This case concerns a DinB family protein from Bacteria and a nanobody built to bind it, with residues numbered sequentially along each chain.

Target sequence: MFTNAQQFIGEYTYESGITRSLFANLTDATLGQAQAEGLYNLGQIAWHISSSRCYLFGQTGFDMPDQGHGFPENMTADMIRQNYDMLLERVLSQAATKSDDDLNVVYRFFDKMDVSLGQMMRMVISHEVHHRGQLSVLMRQAGLGIPGIYGPNAEDTKIMMEQMAQQG

Starting nanobody: QVQLVESGGGLVQPGGSLRLSCAASRSISGIVLSGWYRQAPGKERESVASHVAGDLTIYADSVKGRFTISRDNAKNTVYLQMNSLKPEDTAVYYCTTYSHWSGEWSWGQGTQVTVSS

Predicted structure:
Amino acid sequence: MFTNAQQFIGEYTYESGITRSLFANLTDATLGQAQAEGLYNLGQIAWHISSSRCYLFGQTGFDMPDQGHGFPENMTADMIRQNYDMLLERVLSQAATKSDDDLNVVYRFFDKMDVSLGQMMRMVISHEVHHRGQLSVLMRQAGLGIPGIYGPNAEDTKIMMEQMAQQG
Amino acid sequence: QVQLVESGGGLVQPGGSLRLSCAASRSISGIVLSGWYRQAPGKERESVASHVAGDLTIYADSVKGRFTISRDNAKNTVYLQMNSLKPEDTAVYYCTTYSHWSGEWSWGQGTQVTVSS
């Protein structure tokens, strides 16, 4: 869990930058890509990454809009990108006002469990990283490019290996 | 370790403008967060404006519409344009960066801004 808001801001700025780089490659035509019938498709997973922050932080002391648990009709890639960025700004600007003591405040989350704000900050990052893994698989299946994530992508790795072989 | 040096602070009348500069000792194009914090006497340091996650900017509510953050990656410099200054903007202004690989925040020495008639 986080005990310092600045550490959360630093980590989430890094992680959200990666998510934004994937979202930049989304297209309207590919949002219907799904692993199987009855499972969430690419657009729904991307929207869930964004909109879940409303209730995850909204139940733990942040002022967040209510976007429910569903999905917009006629979803577009631009709607996904714009919603993610708008909510990112709200999260980071409010996190910047939190003291160390604020992170220790405990909330009753949906009458299911007790969670501190610092614990929720960690959970939000973990939740986003998890779903981002699902996103990258579906994006590749849909023929979309994937930028480097924590390292070079497959295309850049191939170039590096070819260059190393030529050197020796 | 990034070295950060602020400049451009001073005494200005209410309604006036100042432009702060922060020179970085190495490239800031790969830094995921760069920005400005301030600390008034007897108060905690607070966020003023930051570049985050590439091209997004965030501002404290108290400065929205009056302050503008910008950067020049070729000069490794971050700027804060402060317009319509108020006495409550009086503070030491600190430049900061966050490096994801080290997990460290770097801070400048600060520059004093005083808004007084």

Structures are modelled, and whether a mutation strengthens, weakens or leaves binding unchanged is likewise judged by computation, not by measurement.

Round 1 makes two mutations: threonine in place of Leu33 in CDR1, and serine in place of Asp55 in CDR2. Leu33 rests against the target's Thr13, while Asp55 forms a salt bridge with the target's Arg20. The pair is predicted to diminish binding severely, and the running best stays as the starting design. The model no longer settles on a clear placement for either new side chain. Serine carries no charge, so it cannot replace the salt bridge, which is a likely part of the loss; the share due to Thr33 cannot be separated.

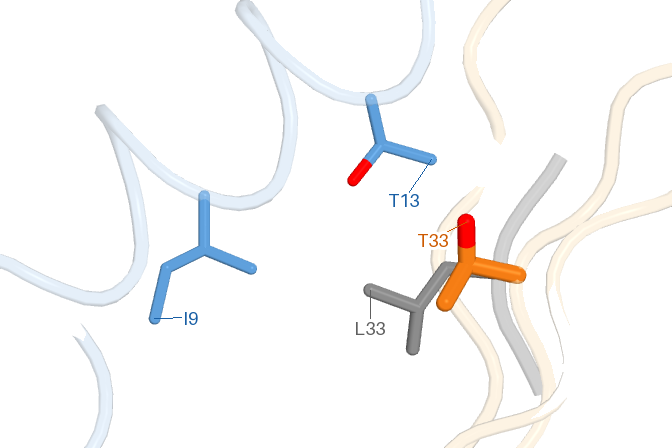
Threonine in place of the binder's Leu33, near the target's Ile9 and Thr13, with the old side chain in gray, the new one in orange and the target in blue. These views use one predicted model apiece and draw its polar contacts as dashes; some don't hold up in repeat predictions, and the text doesn't count them.

Round 2 stays in CDR2, with glutamine in place of Asp55 and phenylalanine in place of Leu56. Asp55 holds its salt bridge to the target's Arg20, and its neighbor Leu56 lies against Arg20, Asp85 and Leu88 of the target. With both mutations, the modelled interaction gets much weaker, so neither is kept. No dependable arrangement of the two residues emerges. Glutamine is polar but uncharged, so it too would be expected to give up the charge pairing with Arg20. What phenylalanine contributes is left open.

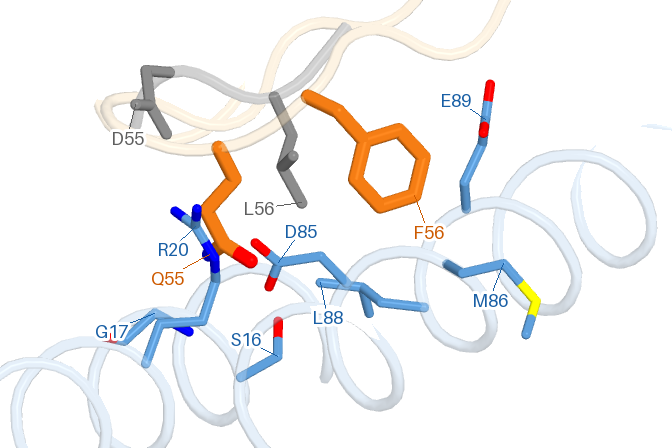
Phenylalanine in place of Leu56 and glutamine in place of Asp55, laid onto the earlier design's pose beside the target's Arg20, Asp85 and Leu88.

Round 3 joins two loops: threonine in place of Val52 in CDR2, and isoleucine in place of Trp105 in CDR3. Val52 sits against the target's Thr13 and Leu92. Trp105 touches Gln6 and Ile9, and its side chain also hydrogen-bonds to the backbone of Gln6. The double mutant is predicted to lose a great deal of binding, and the running best is unchanged. The model cannot place either replacement reliably. Isoleucine has no aromatic ring and cannot hydrogen-bond through its side chain, which probably matters, though threonine's part remains unknown.

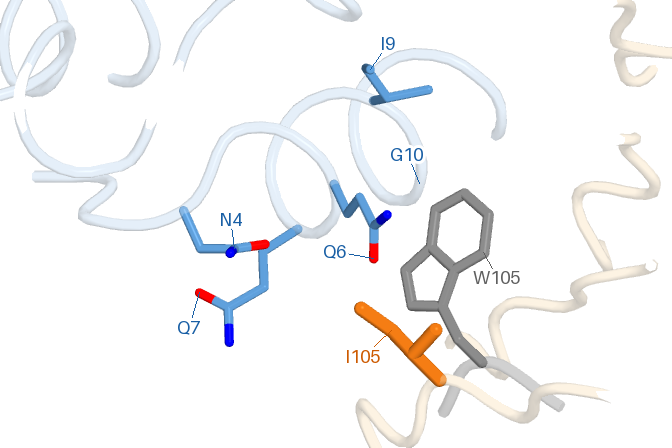
Isoleucine in place of Trp105, with the target's Gln6, Ile9 and Gly10 nearby.

Round 4 works in CDR1, with valine in place of Ile31 and tyrosine in place of Leu33. Ile31 has no lasting contact with the target; Leu33 touches Thr13. Together they are predicted to boost binding, and both are carried forward into a new running best. Val31 still makes no steady contact, whereas Tyr33 now reaches the target's Ile9 as well as Thr13. A plausible reason is that the larger aromatic side chain covers more of the surface, but the two mutations were made together, so the gain cannot be assigned firmly to either.

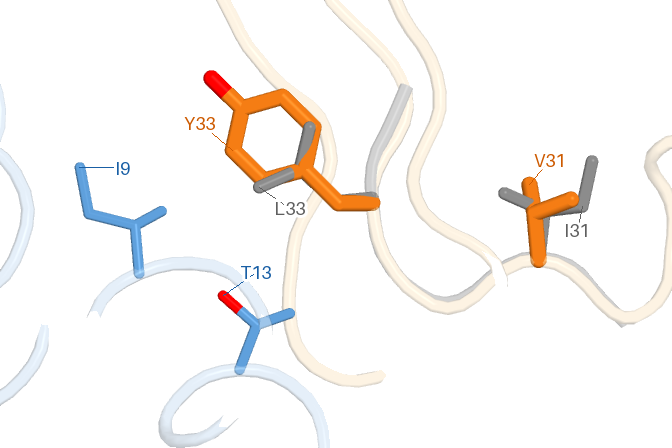
Tyrosine in place of Leu33 and valine in place of Ile31, with the target's Ile9 and Thr13.

Round 5 is a single mutation, tyrosine in place of Ala53 in CDR2. Alanine's small side chain contributes little here; it is the residue's backbone that hydrogen-bonds to the target's Arg20. The modelled interaction gets far weaker, and Ala53 stays. Yet the backbone hydrogen bond survives, and the new ring even gains a contact with the target's Gly17. The contact list therefore does not account for the loss. Tyrosine's bulk may fit poorly at a position that holds a very small side chain.

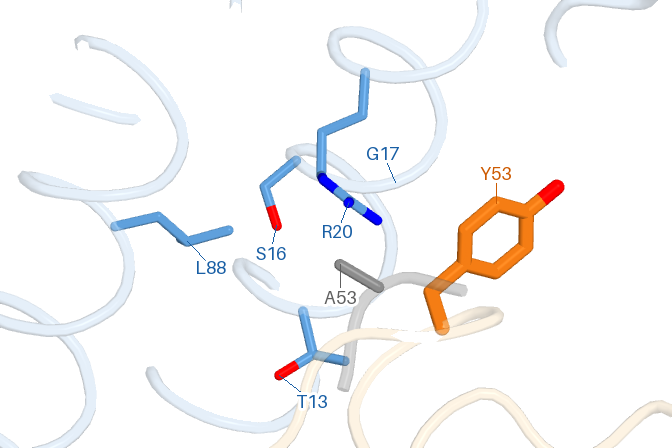
Tyrosine in place of Ala53, near the target's Ser16, Gly17 and Arg20.

Round 6 changes two aromatic residues of CDR3: arginine in place of Tyr98 and phenylalanine in place of Trp105. Tyr98 lies against the target's Gly10. Trp105 touches Gln6, Ile9 and Gly10 and keeps its side-chain hydrogen bond to the backbone of Gln6. This combination is predicted to diminish binding drastically, leaving the running best as it was. Neither new residue finds a settled position in the model. Phenylalanine keeps an aromatic ring but cannot make tryptophan's hydrogen bond, a possible contributor. Arginine, meanwhile, replaces a ring with a flexible charged chain, and the two effects cannot be told apart.

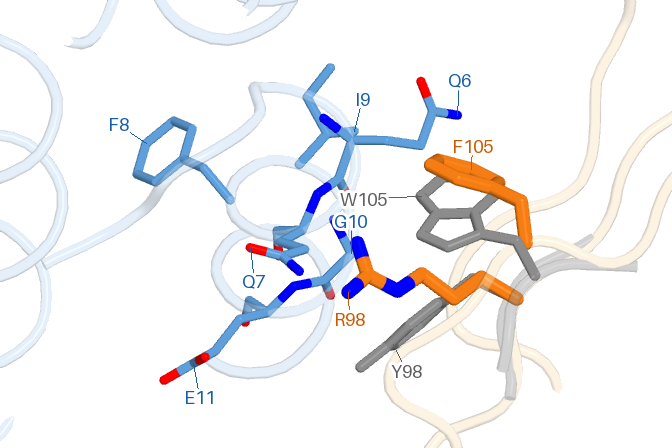
Phenylalanine in place of Trp105 and arginine in place of Tyr98, laid onto the earlier design's pose near the target's Gln6, Ile9 and Gly10.

Round 7 puts proline in place of Ala53, the CDR2 residue whose backbone hydrogen-bonds to the target's Arg20. Binding is predicted to fall sharply, and the mutation is dropped. Here the model offers no trustworthy placement of the new residue, so there are no contacts to compare. Proline is larger than alanine and restricts the backbone, and either property could disturb this part of the loop.

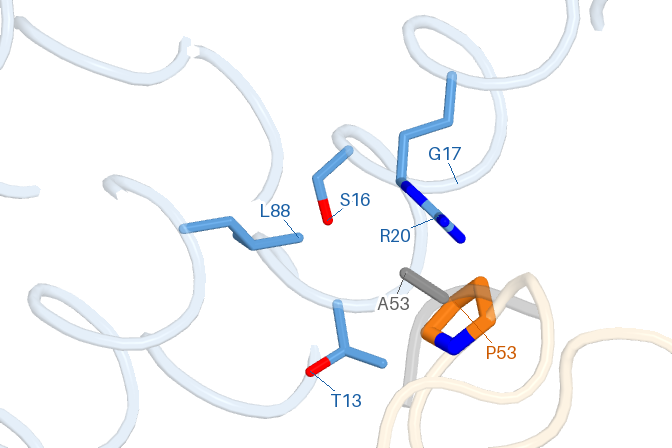
Proline in place of Ala53, with the target's Ser16, Gly17 and Arg20.

Round 8 makes one of the smallest changes possible, phenylalanine in place of Tyr98 in CDR3. The two side chains differ only by a hydroxyl group, and the tyrosine rests against the target's Gly10. Even so, the computed effect is a large loss of binding, and Tyr98 is retained. Phe98 still touches Gly10, so the contacts do not explain the result. The missing hydroxyl is the only chemical difference, which suggests that it matters, but the model shows no hydrogen bond from it to the target.

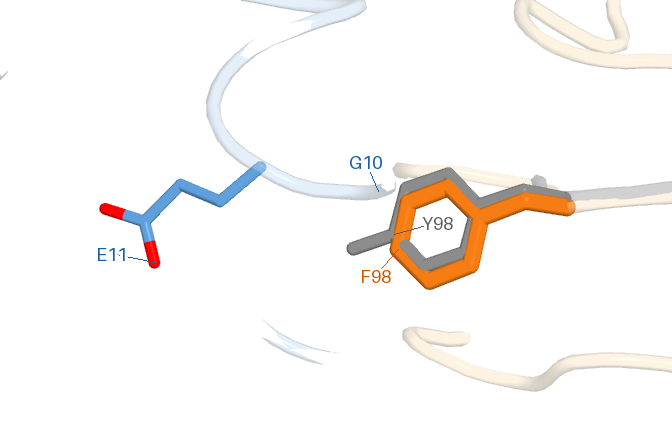
Phenylalanine in place of Tyr98, beside the target's Gly10 and Glu11.

Round 9 places threonine at Ser102, a CDR3 position without a steady contact on the target. The mutation adds one methyl group and keeps the hydroxyl. Predicted binding is essentially unchanged, and the running best keeps its serine. Thr102 touches nothing on the target either, which fits the flat result.

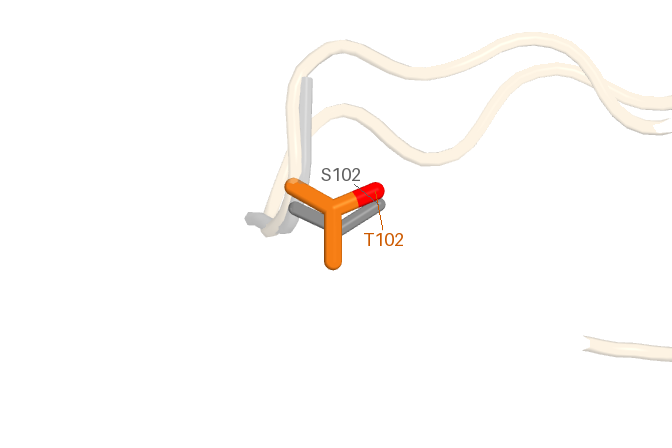
Threonine in place of Ser102, with no target residue close enough to be drawn.

Round 10 combines tyrosine in place of Ala53 with glutamine in place of Tyr98. The first position supplies the backbone hydrogen bond to the target's Arg20; the second sets an aromatic ring against Gly10. The modelled interaction becomes much weaker, and both mutations are set aside. The model gives no firm position for either residue. Tyr53 alone already carries a large predicted penalty in round 5, so this result says little about glutamine, although it does lack the ring of Tyr98.

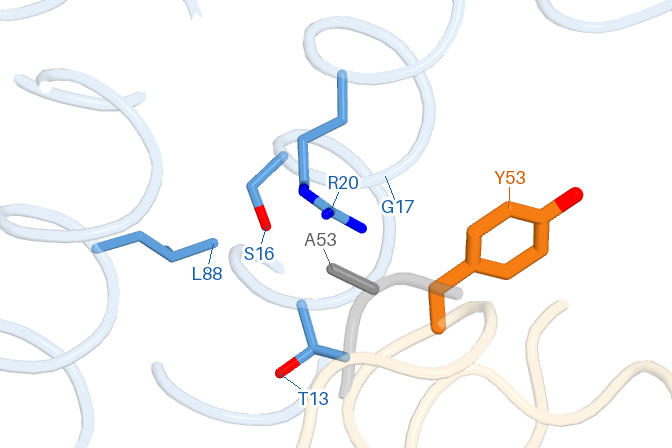
Tyrosine in place of Ala53, laid onto the earlier design's pose near the target's Ser16, Gly17 and Arg20.

Round 11 introduces phenylalanine in place of Ser29 in CDR1, where serine has no lasting contact with the target. This swaps a small polar side chain for a large aromatic one. The prediction barely moves, and the running best is kept. Phe29 makes no steady contact of its own, so its added surface seems to lie out of the target's reach.

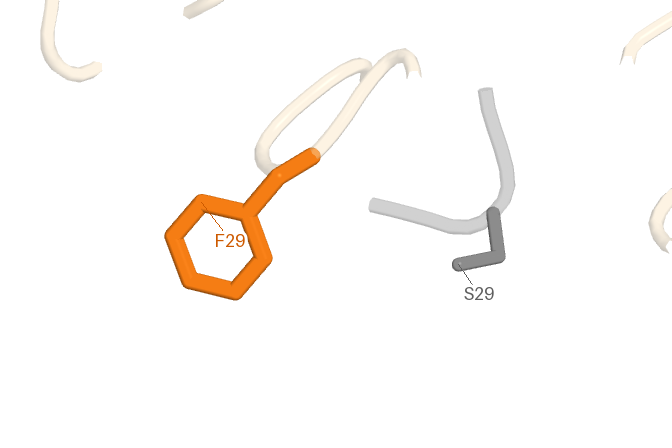
Phenylalanine in place of Ser29, with the old binder laid onto the new pose and no target residue close enough to be drawn.

Round 12 replaces a greasy residue with a charged one: aspartate in place of Val32 in CDR1. The valine lies against the target's Thr13 and Tyr14. The mutation is predicted to boost binding, and Asp32 joins Val31 and Tyr33 in the new running best. Curiously, the contact with Thr13 disappears and only the one with Tyr14 remains, so a count of neighbors would not foresee the gain. Perhaps a polar, charged side chain suits the hydroxyl-bearing Tyr14 better than valine does, though no specific bond is seen.

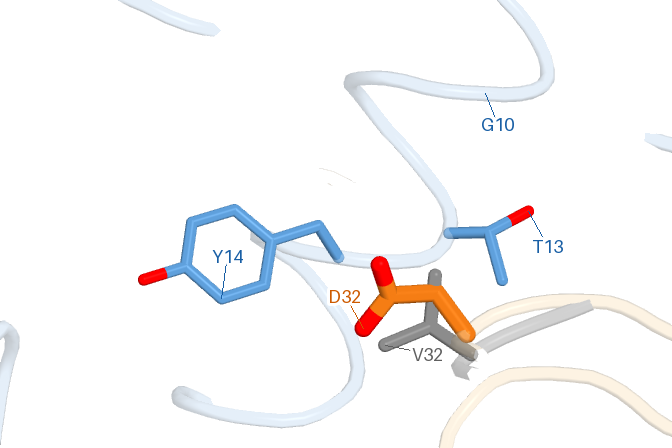
Aspartate in place of Val32, with the target's Gly10, Thr13 and Tyr14.

Round 13 tries phenylalanine in place of Ser29 together with leucine in place of Val52. Ser29 remains without a steady target contact, while Val52 touches Thr13 and Leu92. The pair is predicted to diminish binding, clearly though not drastically, and the running best stands. Phe29 still touches nothing lasting. Leu52 keeps Thr13 but loses Leu92; nearby, Leu56 gains a contact with Arg20 while Asp55 loses its salt bridge to that same residue. Since Phe29 alone made little difference in an earlier background, the longer leucine is the likelier source of the trouble, though this is not proven.

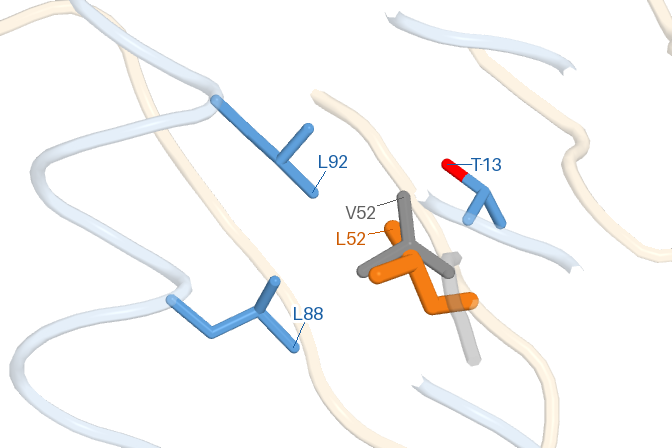
Leucine in place of Val52, with the target's Thr13, Leu88 and Leu92.

Round 14 puts arginine in place of Gly103 in CDR3, a position with no steady contact on the target. The change is large in both size and charge. Even so, predicted binding holds about level, and the glycine stays in the running best. Arg103 finds no lasting partner on the target, which is consistent with so little effect.

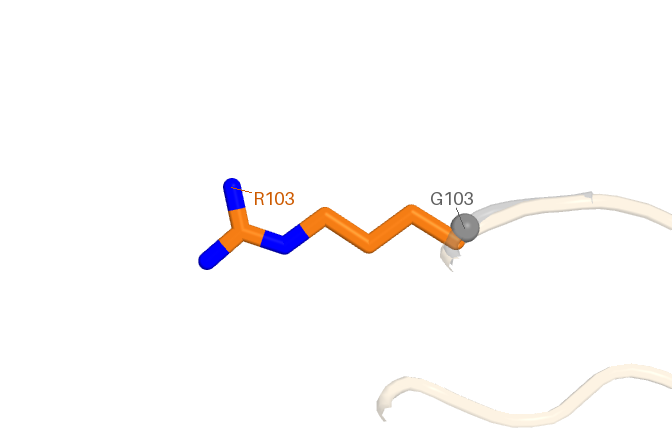
Arginine in place of Gly103, with no target residue close enough to be drawn.

Round 15 returns to proline in place of Ala53, now in the background that carries Asp32. Here Ala53 touches the target's Ser16 and keeps its backbone hydrogen bond to Arg20. The modelled interaction gets weaker, by a plain margin, and alanine is retained. Pro53 preserves the hydrogen bond and touches Thr13 and Gly17 instead of Ser16. Around it, Leu56 gains Arg20, but Val52 loses Leu92 and Asp55 loses its salt bridge. Proline's extra bulk may shift its neighbors, and the lost charge pairing is a reasonable suspect.

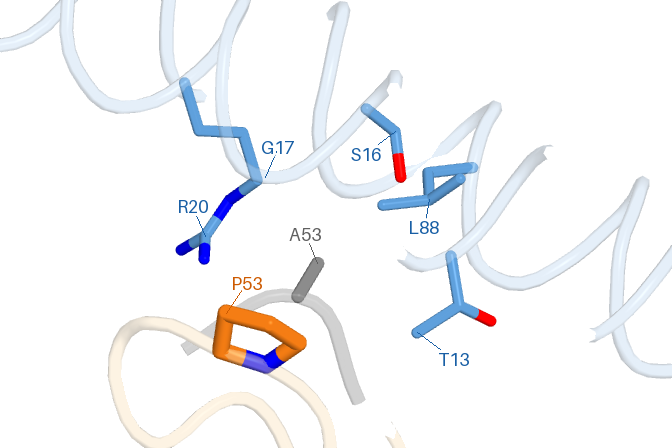
Proline in place of Ala53 in the later background, with the target's Thr13, Ser16, Gly17 and Arg20.

Round 16 pairs valine in place of Asp32 with leucine in place of Val52. Asp32 touches Tyr14; Val52 touches Thr13 and Leu92. Together they are predicted to weaken binding greatly, and neither is adopted. Val32 regains Thr13 beside Tyr14, but Leu52 loses Leu92, Leu56 moves onto Arg20, and Asp55 again gives up its salt bridge. The loss of that charge pairing probably contributes, but the two mutations cannot be weighed separately.

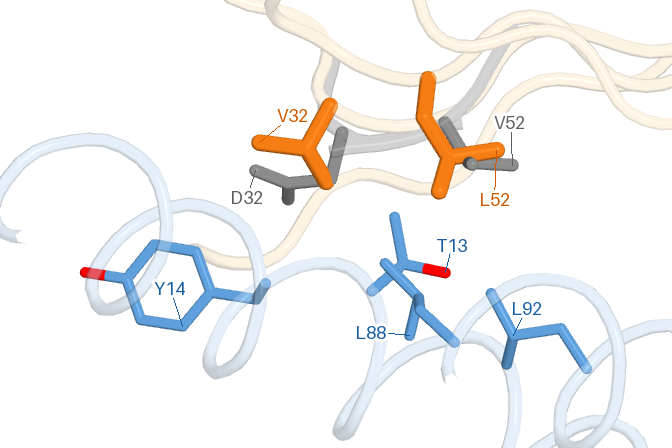
Leucine in place of Val52 and valine in place of Asp32, with the target's Thr13, Tyr14, Leu88 and Leu92.

The overall best is therefore the design from round 12, which differs from the start by Val31, Asp32 and Tyr33 and is predicted to bind far better than it.

Final nanobody: QVQLVESGGGLVQPGGSLRLSCAASRSISGVDYSGWYRQAPGKERESVASHVAGDLTIYADSVKGRFTISRDNAKNTVYLQMNSLKPEDTAVYYCTTYSHWSGEWSWGQGTQVTVSS

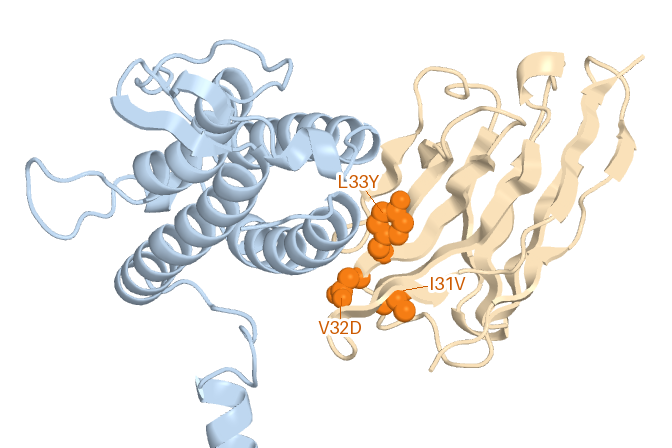
The whole final complex, with the target in pale blue, the binder in pale orange and the side chains that differ from the start as orange spheres.

What does this target want from a binder? The predictions favor an acid at position 55 to pair with the target's Arg20: both uncharged replacements come with large losses, though always alongside another mutation, and the bridge is also missing in three later weakened variants. Position 53 favors alanine, since tyrosine and proline each diminish predicted binding on their own. Next to it, position 52 appears to want a compact, nonpolar valine against Thr13 and Leu92; threonine and leucine both fare worse, but only in combinations.

In CDR3, Tyr98 is best left intact, because even phenylalanine is costly. Trp105 offers both a broad ring and a hydrogen bond to the backbone of Gln6, and neither isoleucine nor phenylalanine, each tested with a partner, is predicted to make up for it. In CDR1, aspartate at 32 is favored beside Tyr14, and tyrosine at 33 looks helpful against Ile9 and Thr13, with the caution that it arrived together with Val31.

Positions 29, 102 and 103 lie away from the target, and the single mutations tried there change little, so they offer little leverage. Tyr37, Ile58, Lys64 and His100 also touch the target in the final model, but no round tests them. The main things to avoid are losing the charge at 55, adding bulk at 53, and trimming the aromatic residues at 98 and 105.